# A helical minibinder at the surface of a SET domain methyltransferase

A tyrosine stands out at this site on the SET domain-containing protein-lysine N-methyltransferase of a Gammaproteobacteria bacterium, offering both a ring for nonpolar contact and a hydroxyl for hydrogen bonding. The binder that faces it is a helical miniprotein of 73 residues. All structures here are predicted, and every verdict on binding is computed from them rather than measured.

Target sequence: MPPVCKPAAGGAKGNGARSTKRQSRNSIIRHLQEEVYCRIGISNAHGVGVFAVRRIPKNTRVLRSTLSTQDIRISKSSLRHLPRATRRLLQDFCEHDSRFYWLPRHGLNALSLYQYLNHSNDPNISLVSPGVYRAIRTIRGGEELTLNYDLAFGEKHVFGKNKKSAR

Starting binder: MTQRAKFQIHKLNAMAGEEFARAAREDPELGERVRSLFRRIIAAGRSGDEAEVDRAVEEMYAVIREVKARLRQ

The two are predicted to dock like this:
Amino acid sequence: MPPVCKPAAGGAKGNGARSTKRQSRNSIIRHLQEEVYCRIGISNAHGVGVFAVRRIPKNTRVLRSTLSTQDIRISKSSLRHLPRATRRLLQDFCEHDSRFYWLPRHGLNALSLYQYLNHSNDPNISLVSPGVYRAIRTIRGGEELTLNYDLAFGEKHVFGKNKKSAR
Amino acid sequence: MTQRAKFQIHKLNAMAGEEFARAAREDPELGERVRSLFRRIIAAGRSGDEAEVDRAVEEMYAVIREVKARLRQ
Repeated sequence: MPPVCKPAAGGAKGNGARSTKRQSRNSIIRHLQEEVYCRIGISNAHGVGVFAVRRIPKNTRVLRSTLSTQDIRISKSSLRHLPRATRRLLQDFCEHDSRFYWLPRHGLNALSLYQYLNHSNDPNISLVSPGVYRAIRTIRGGEELTLNYDLAFGEKHVFGKNKKSAR
Repeated sequence: MTQRAKFQIHKLNAMAGEEFARAAREDPELGERVRSLFRRIIAAGRSGDEAEVDRAVEEMYAVIREVKARLRQ
């Protein structure tokens, strides 16, 4: 008979839990070290905006998170007793079809910073591909991050290129 | 730009931007339809026309459902 059992020493139970917890903690630490460049703030022209908390070199990917969580699918039939205003928020801000909503696991009280990005005709970031925002010049700490909505969503390449969209 | 239009533009891109891009590679008319709807929302948001924002966003949700159904096949 081959070696039939590993020692039943309790290390196995602690090892698995510690390993998972350490990896999750390491992912959070890396996010804090490498991905946090921005905060919300008061924009003079647009209400709430997104602002650099430190210098952002050209070409840096901003608003990246490797900690993303998958949306929760919820049946519409389970939600028949919502306040009208809450239902409107689901309809306006969440993906839905005839049967389901998909909403953030954290609910509707936590919003991602990209939703506060304001438009500028002289932007300092671009939407390079879906979900990828990149600094197109160096951004100083305290400076507002802005995107050209017409280029990102109306004319440019994330949804196919406009023939006249030269760089 | 109204706050509603701003949030809808970013949310629609986050919901389905990758799917729009994949579908548009094989169907350029779909790509133009998506860009046209985004342009409608942007213009309506700039003019403060929230009813037009809502109409264009509703049409975009229909496009999202169509695109996601295609990509599941």

The tyrosine is the target's Tyr149. With Tyr114 and Phe153 it forms an aromatic surface that receives the binder's first helix. Nearby, the target presents the acidic side chains of Asp92, Glu95 and Asp150, and a loop carrying His157 and Phe159. Each mutant is made from the best design so far and compared with it.

## Q8R

Q8R, in the first helix, is predicted to boost binding. The binder's Gln8 only grazes the target's Asp92, whereas arginine forms a salt bridge with it and lies against neighbouring Phe93. A long, positive side chain plausibly suits an acid set beside an aromatic ring. The edit is carried forward.

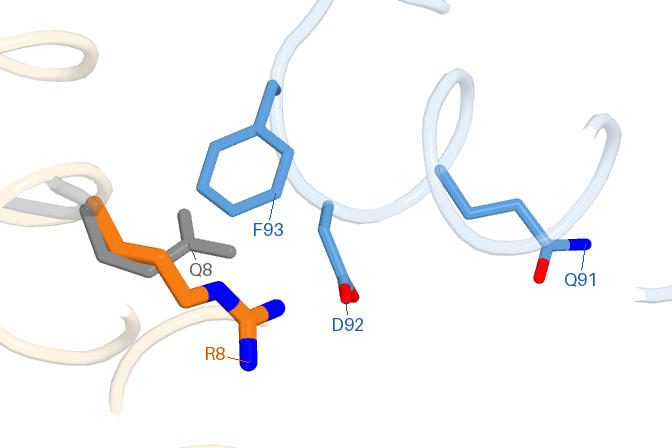
Q8R, with the old side chain in gray, the new one in orange and the target's Gln91, Asp92 and Phe93 in blue. These views use one predicted model apiece and draw its polar contacts as dashes; the description keeps to bonds found in a majority of the models.

## G31S/R46L

The third-helix mutant G31S/R46L comes out far behind in the prediction. The binder's Arg46 hydrogen-bonds to the target's His119 and pairs with its Asp150, and leucine can do neither. Serine at position 31 also loses the glycine's faint contact with target Phe159. This mutant alone cannot apportion the loss.

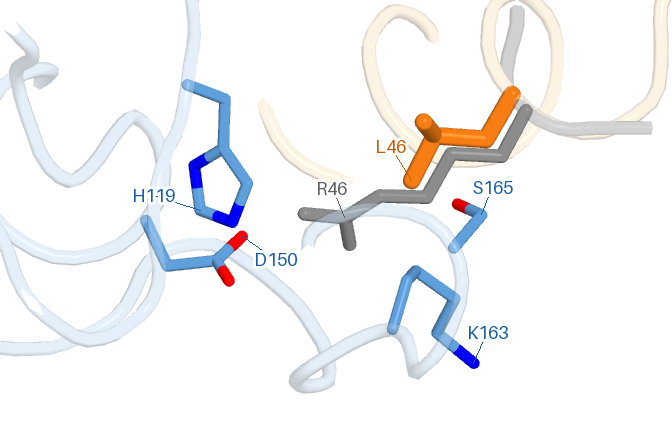
R46L, shown with the target's His119 and Asp150.

## R46S

On its own, R46S is predicted to diminish binding greatly. Serine finds no lasting partner, and the links to target His119 and Asp150 vanish with no other contact changing. Polarity alone appears insufficient without arginine's reach and charge.

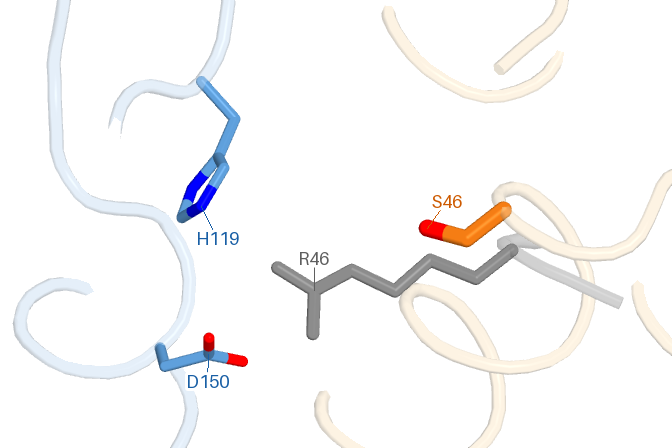
R46S beside target residues His119 and Asp150.

## H10Y

With H10Y, in the first helix, the design comes out behind in the prediction. The binder's His10 nestles among the target's aromatic rings, hydrogen-bonding to Tyr149 and to the backbone of Tyr114 and Leu117. Tyrosine reaches further, to target Tyr133 and Leu147, but of those bonds keeps only that to Leu117. The added surface probably fails to repay the lost polar fit.

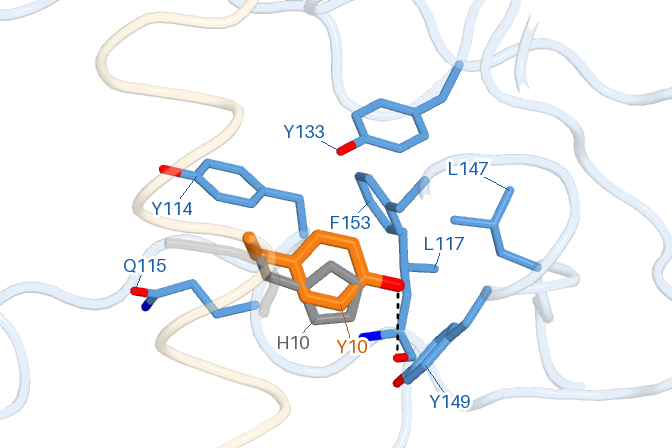
H10Y among the target's Tyr114, Leu117, Tyr133, Leu147, Tyr149 and Phe153.

## R8K/I42T

R8K/I42T is predicted to diminish binding. The binder's Lys8 keeps a positive charge but trades the salt bridge with target Asp92 for a bond to its backbone, and loses contact with Phe93 next door. In the third helix, Thr42 scarcely reaches the target's Tyr149, against which isoleucine rests. Either change could be responsible.

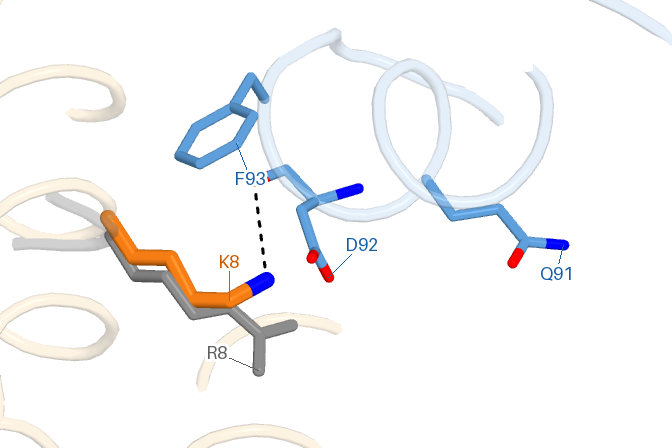
R8K near target residues Gln91, Asp92 and Phe93.

## A16M/E18L

The mutant A16M/E18L comes out ahead in the prediction. In the binder loop after the first helix, Met16 brushes the target's Pro130 and Phe159, where alanine has no stable contact. In the second helix, Leu18 takes over from glutamate against Pro130. Elsewhere, binder Phe38 exchanges target Phe159 for His157, and binder Ile42 gains target Phe153.

Nonpolar side chains may be a better match for the proline and phenylalanine rings, although neither edit can be credited separately. Both join Q8R in the best design so far.

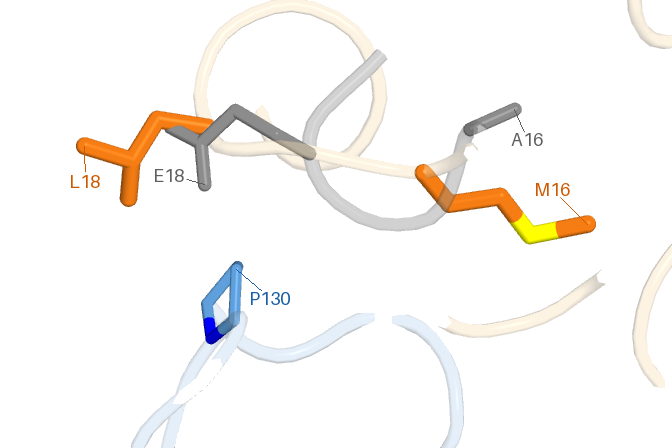
A16M/E18L near the target's Pro130, with the old binder laid onto the new pose.

## M1Y

At the binder's amino terminus, M1Y is predicted to diminish binding. Methionine leans on the target's Tyr149, and tyrosine keeps that contact while adding target His119. The contacts do not explain the setback.

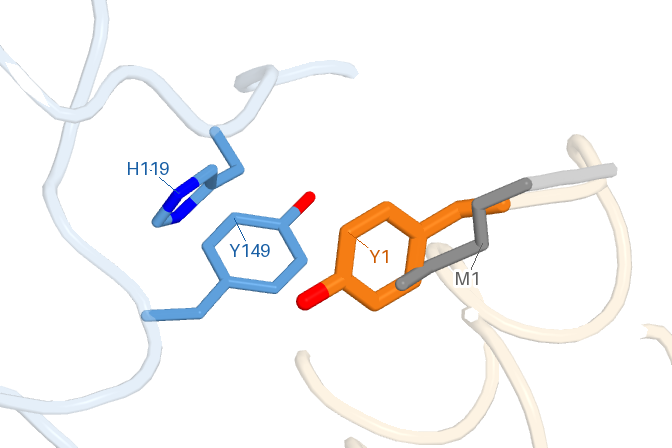
M1Y with the target's His119 and Tyr149.

## G31A

G31A leaves the design behind in the prediction. The binder's Gly31 lightly touches target Val158, while alanine skims target Phe159 and Asn162 instead. Further along the third helix, Phe38 loses the target's His157. Even a methyl group may alter how this target loop settles on the helix.

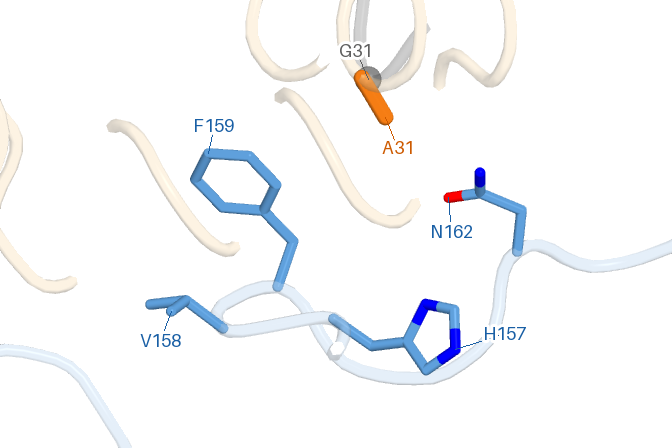
G31A alongside target residues His157, Val158, Phe159 and Asn162.

## G31P/F38W

Together, G31P/F38W are predicted to diminish binding. The binder's Pro31 meets target Phe159, and its Trp38 retains phenylalanine's contacts with target Phe153 and His157 while adding a hydrogen bond to the latter. However, binder Arg35 parts from target Gly154 and Glu155, and binder Arg39 loses its bond to the Gly154 backbone. Proline may distort the helix, or the larger ring may displace the loop.

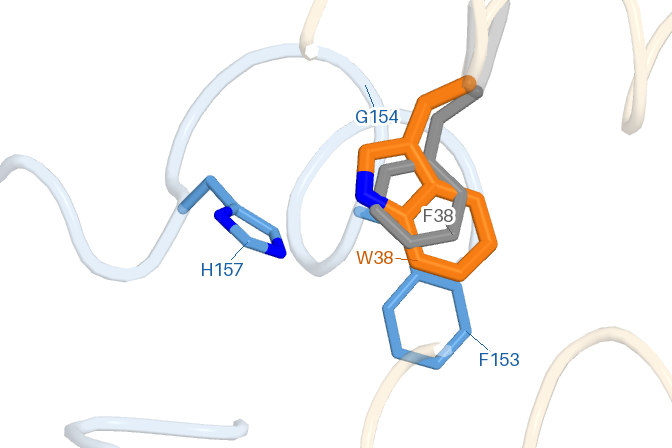
F38W with the target's Phe153, Gly154 and His157.

## A14I

The first-helix mutant A14I comes out behind in the prediction. Alanine and isoleucine both sit against target Tyr114, so the extra bulk finds no new partner. Nearby contacts rearrange, with binder Ala21 replacing Leu18 on the target's Pro130. A branched side chain may be awkward to accommodate here.

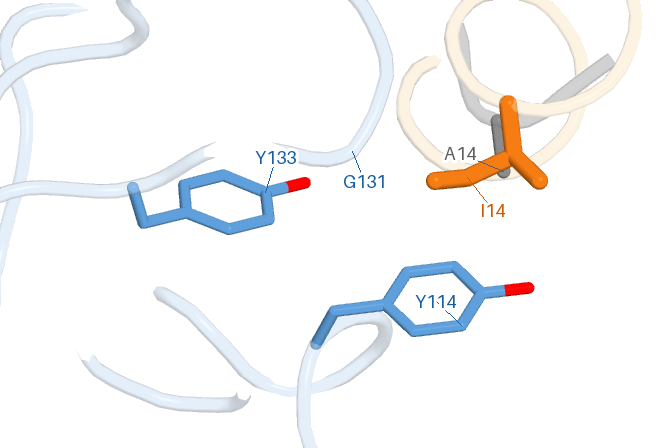
A14I near target residues Tyr114, Gly131 and Tyr133.

## R8Y

R8Y is predicted to diminish binding sharply. In the best design so far, Arg8 is now modelled bonding to the backbone of target Asp92. Tyrosine preserves this bond and lies against the same residue, but binder Phe7 loses target Tyr116 and binder Ile42 loses target Phe153. Those losses, or the removal of positive charge near an acid, may account for the drop.

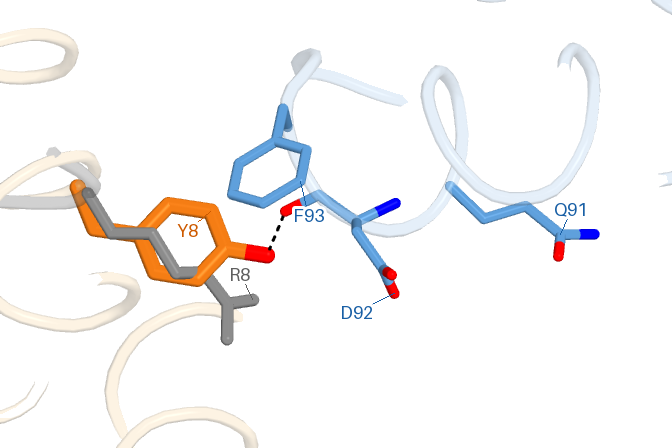
R8Y beside the target's Gln91, Asp92 and Phe93.

## I9Q/N13M

The prediction puts I9Q/N13M far behind. In the binder's first helix, Ile9 covers the target's Tyr149 and Phe153, and Asn13 also meets the latter ring. The mutant cannot be placed reliably on the target, so its contacts are unknown. A polar glutamine facing aromatic rings is a possible cause, but the methionine may contribute too.

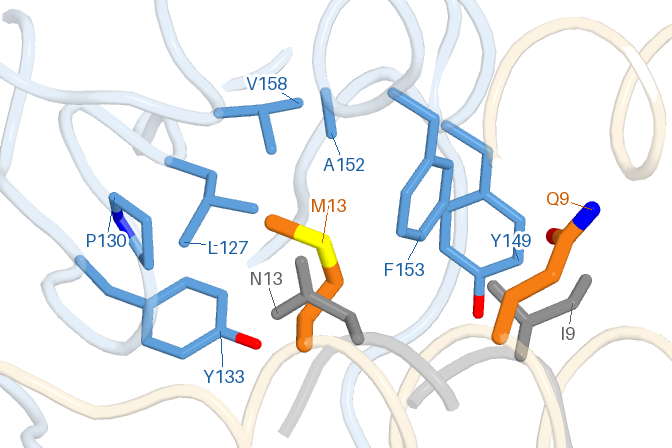
I9Q/N13M with target residues including Leu127, Tyr133, Tyr149 and Phe153.

## E58N

E58N, in the fourth helix, leaves predicted binding essentially unchanged. The binder's Glu58 hydrogen-bonds to target His96, which the shorter asparagine hardly reaches. The bond seems to contribute little, perhaps because water can satisfy these groups about as well.

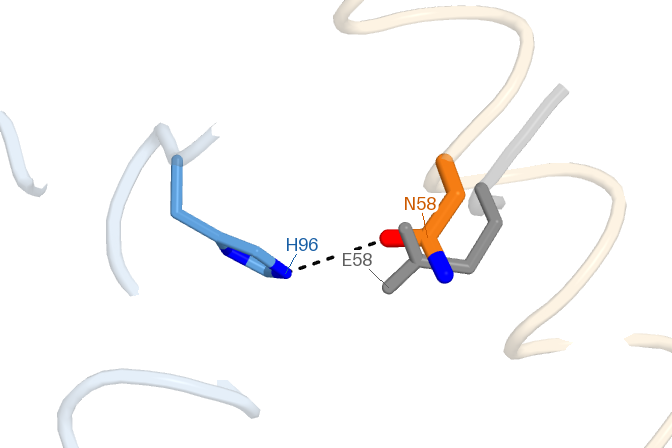
E58N opposite the target's His96.

## M15Y/R65Y

M15Y/R65Y comes out behind in the prediction. The partners stay the same: binder position 15, in the first helix, touches target Glu95, and position 65, in the fourth, touches target Asp97. The contacts offer no clear explanation, although giving up arginine beside an acidic loop could weaken electrostatic attraction.

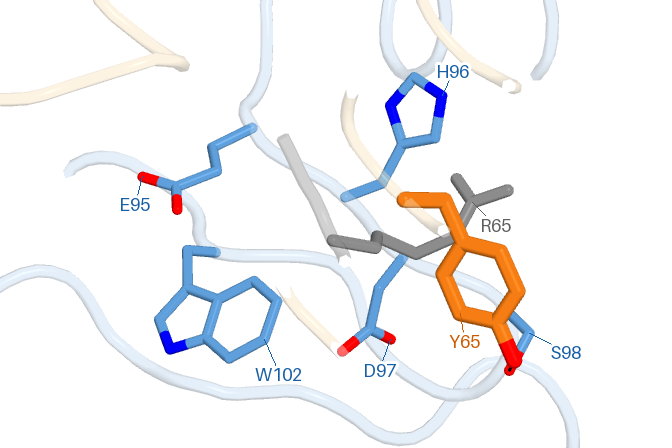
R65Y with target residues Glu95, His96, Asp97, Ser98 and Trp102.

## Q3A/I9F

The first-helix pair Q3A/I9F is predicted to diminish binding by a wide margin. Alanine gives up glutamine's glancing contacts with target His46, Val48 and Tyr116. Phenylalanine keeps isoleucine's contact with target Tyr149 but not with Phe153. The whole binder shifts, and its His10 also loses Phe153 while its Leu18 leaves target Pro130. A rigid ring may fit poorly where isoleucine sits, though the effect of Q3A is not separated out.

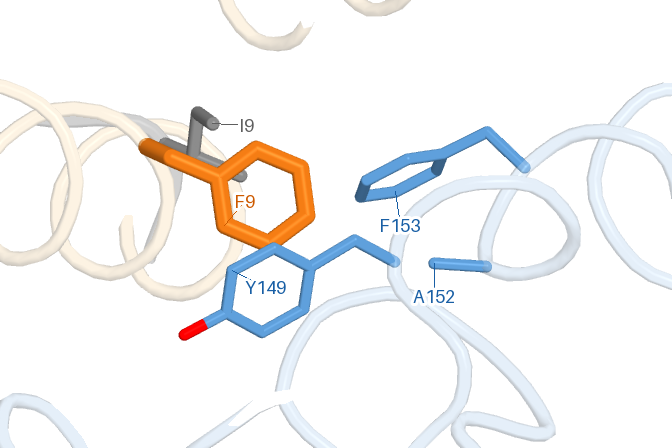
I9F near the target's Tyr149, Ala152 and Phe153.

## A21L

In the second helix, A21L puts the design behind in the prediction. Alanine already meets target Phe159, and leucine extends to Val158 beside it. Binder Met16 settles onto Phe159 as well, but binder Leu18 comes away from target Pro130. The added bulk may improve one local fit at the expense of another.

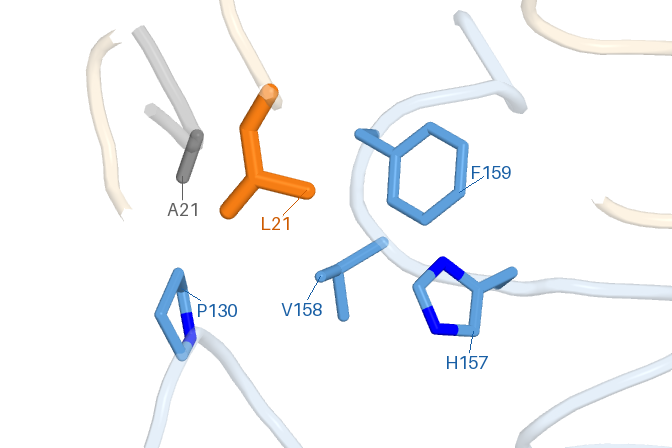
A21L with target residues Pro130, His157, Val158 and Phe159.

## F38K

Binding is predicted to diminish steeply with F38K. The binder's Phe38 spans target Phe153 and His157, whereas lysine reaches only Phe153. Along the same helix, Arg35 loses target Gly154 and Arg46 loses its hydrogen bond to target His119. A flexible, charged side chain is probably a poor substitute for a ring in this aromatic setting.

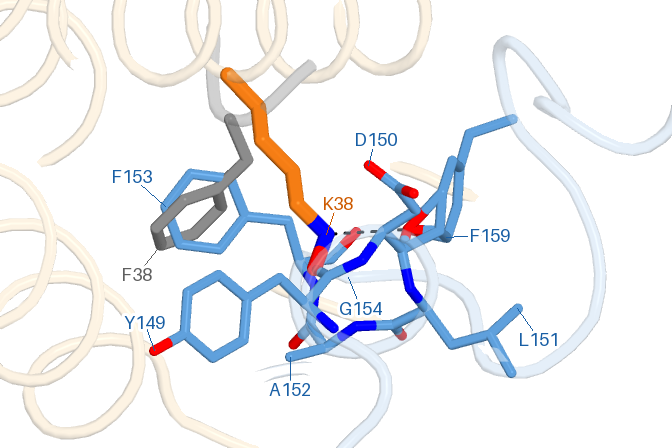
F38K amid target residues including Tyr149, Asp150, Phe153, Gly154 and Phe159.

## G17E/L18M

The mutant G17E/L18M comes out behind in the prediction. The binder's loop residue Gly17 only skirts target Pro130, while glutamate lies against the target's Pro130 and Phe159 and bonds to its Gly131 backbone. Methionine at position 18, however, loses leucine's hold on Pro130. That loss, or the loss of glycine's backbone freedom, may outweigh the new contacts.

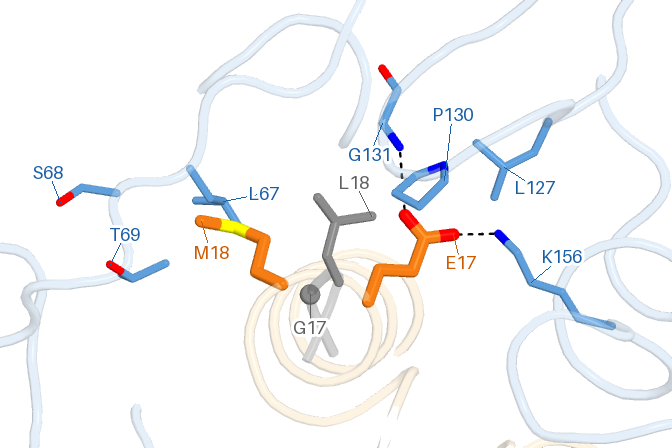
G17E/L18M with target residues including Leu127, Pro130 and Gly131.

## The resulting design

The best design overall carries Q8R/A16M/E18L. It comes out far ahead of the starting binder in the prediction, and its interface is modelled with confidence.

Final binder: MTQRAKFRIHKLNAMMGLEFARAAREDPELGERVRSLFRRIIAAGRSGDEAEVDRAVEEMYAVIREVKARLRQ

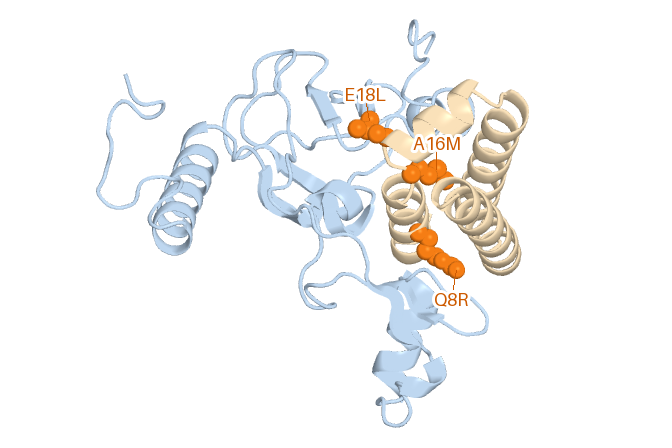
The whole final complex, with the target in pale blue, the binder in pale orange and the side chains changed by Q8R/A16M/E18L as orange spheres.

## What the target asks of a binder

At the centre, the predictions favor a close fit to the target's Tyr149 and Phe153. The binder supplies it through aliphatic Ile9 and Ile42, aromatic Phe38, and His10, whose compact ring combines packing with hydrogen bonds. Single edits support His10 and Phe38, while the evidence for the isoleucines comes from paired edits.

Around this core, the predictions favor arginine at binder position 46, facing target His119 and Asp150, and at position 8, facing target Asp92. Near the target's Pro130 they prefer the binder's nonpolar Met16 and Leu18, taken as a pair. The hydrogen bond from binder Glu58 appears dispensable.

The predictions argue most strongly against removing either of those arginines, putting lysine at position 38, or reworking the first helix around Ile9. They also discourage extra bulk at the binder's Met1, His10, Ala14, Ala21 and Gly31, where the larger side chains tried lower predicted binding even when they touch more of the target.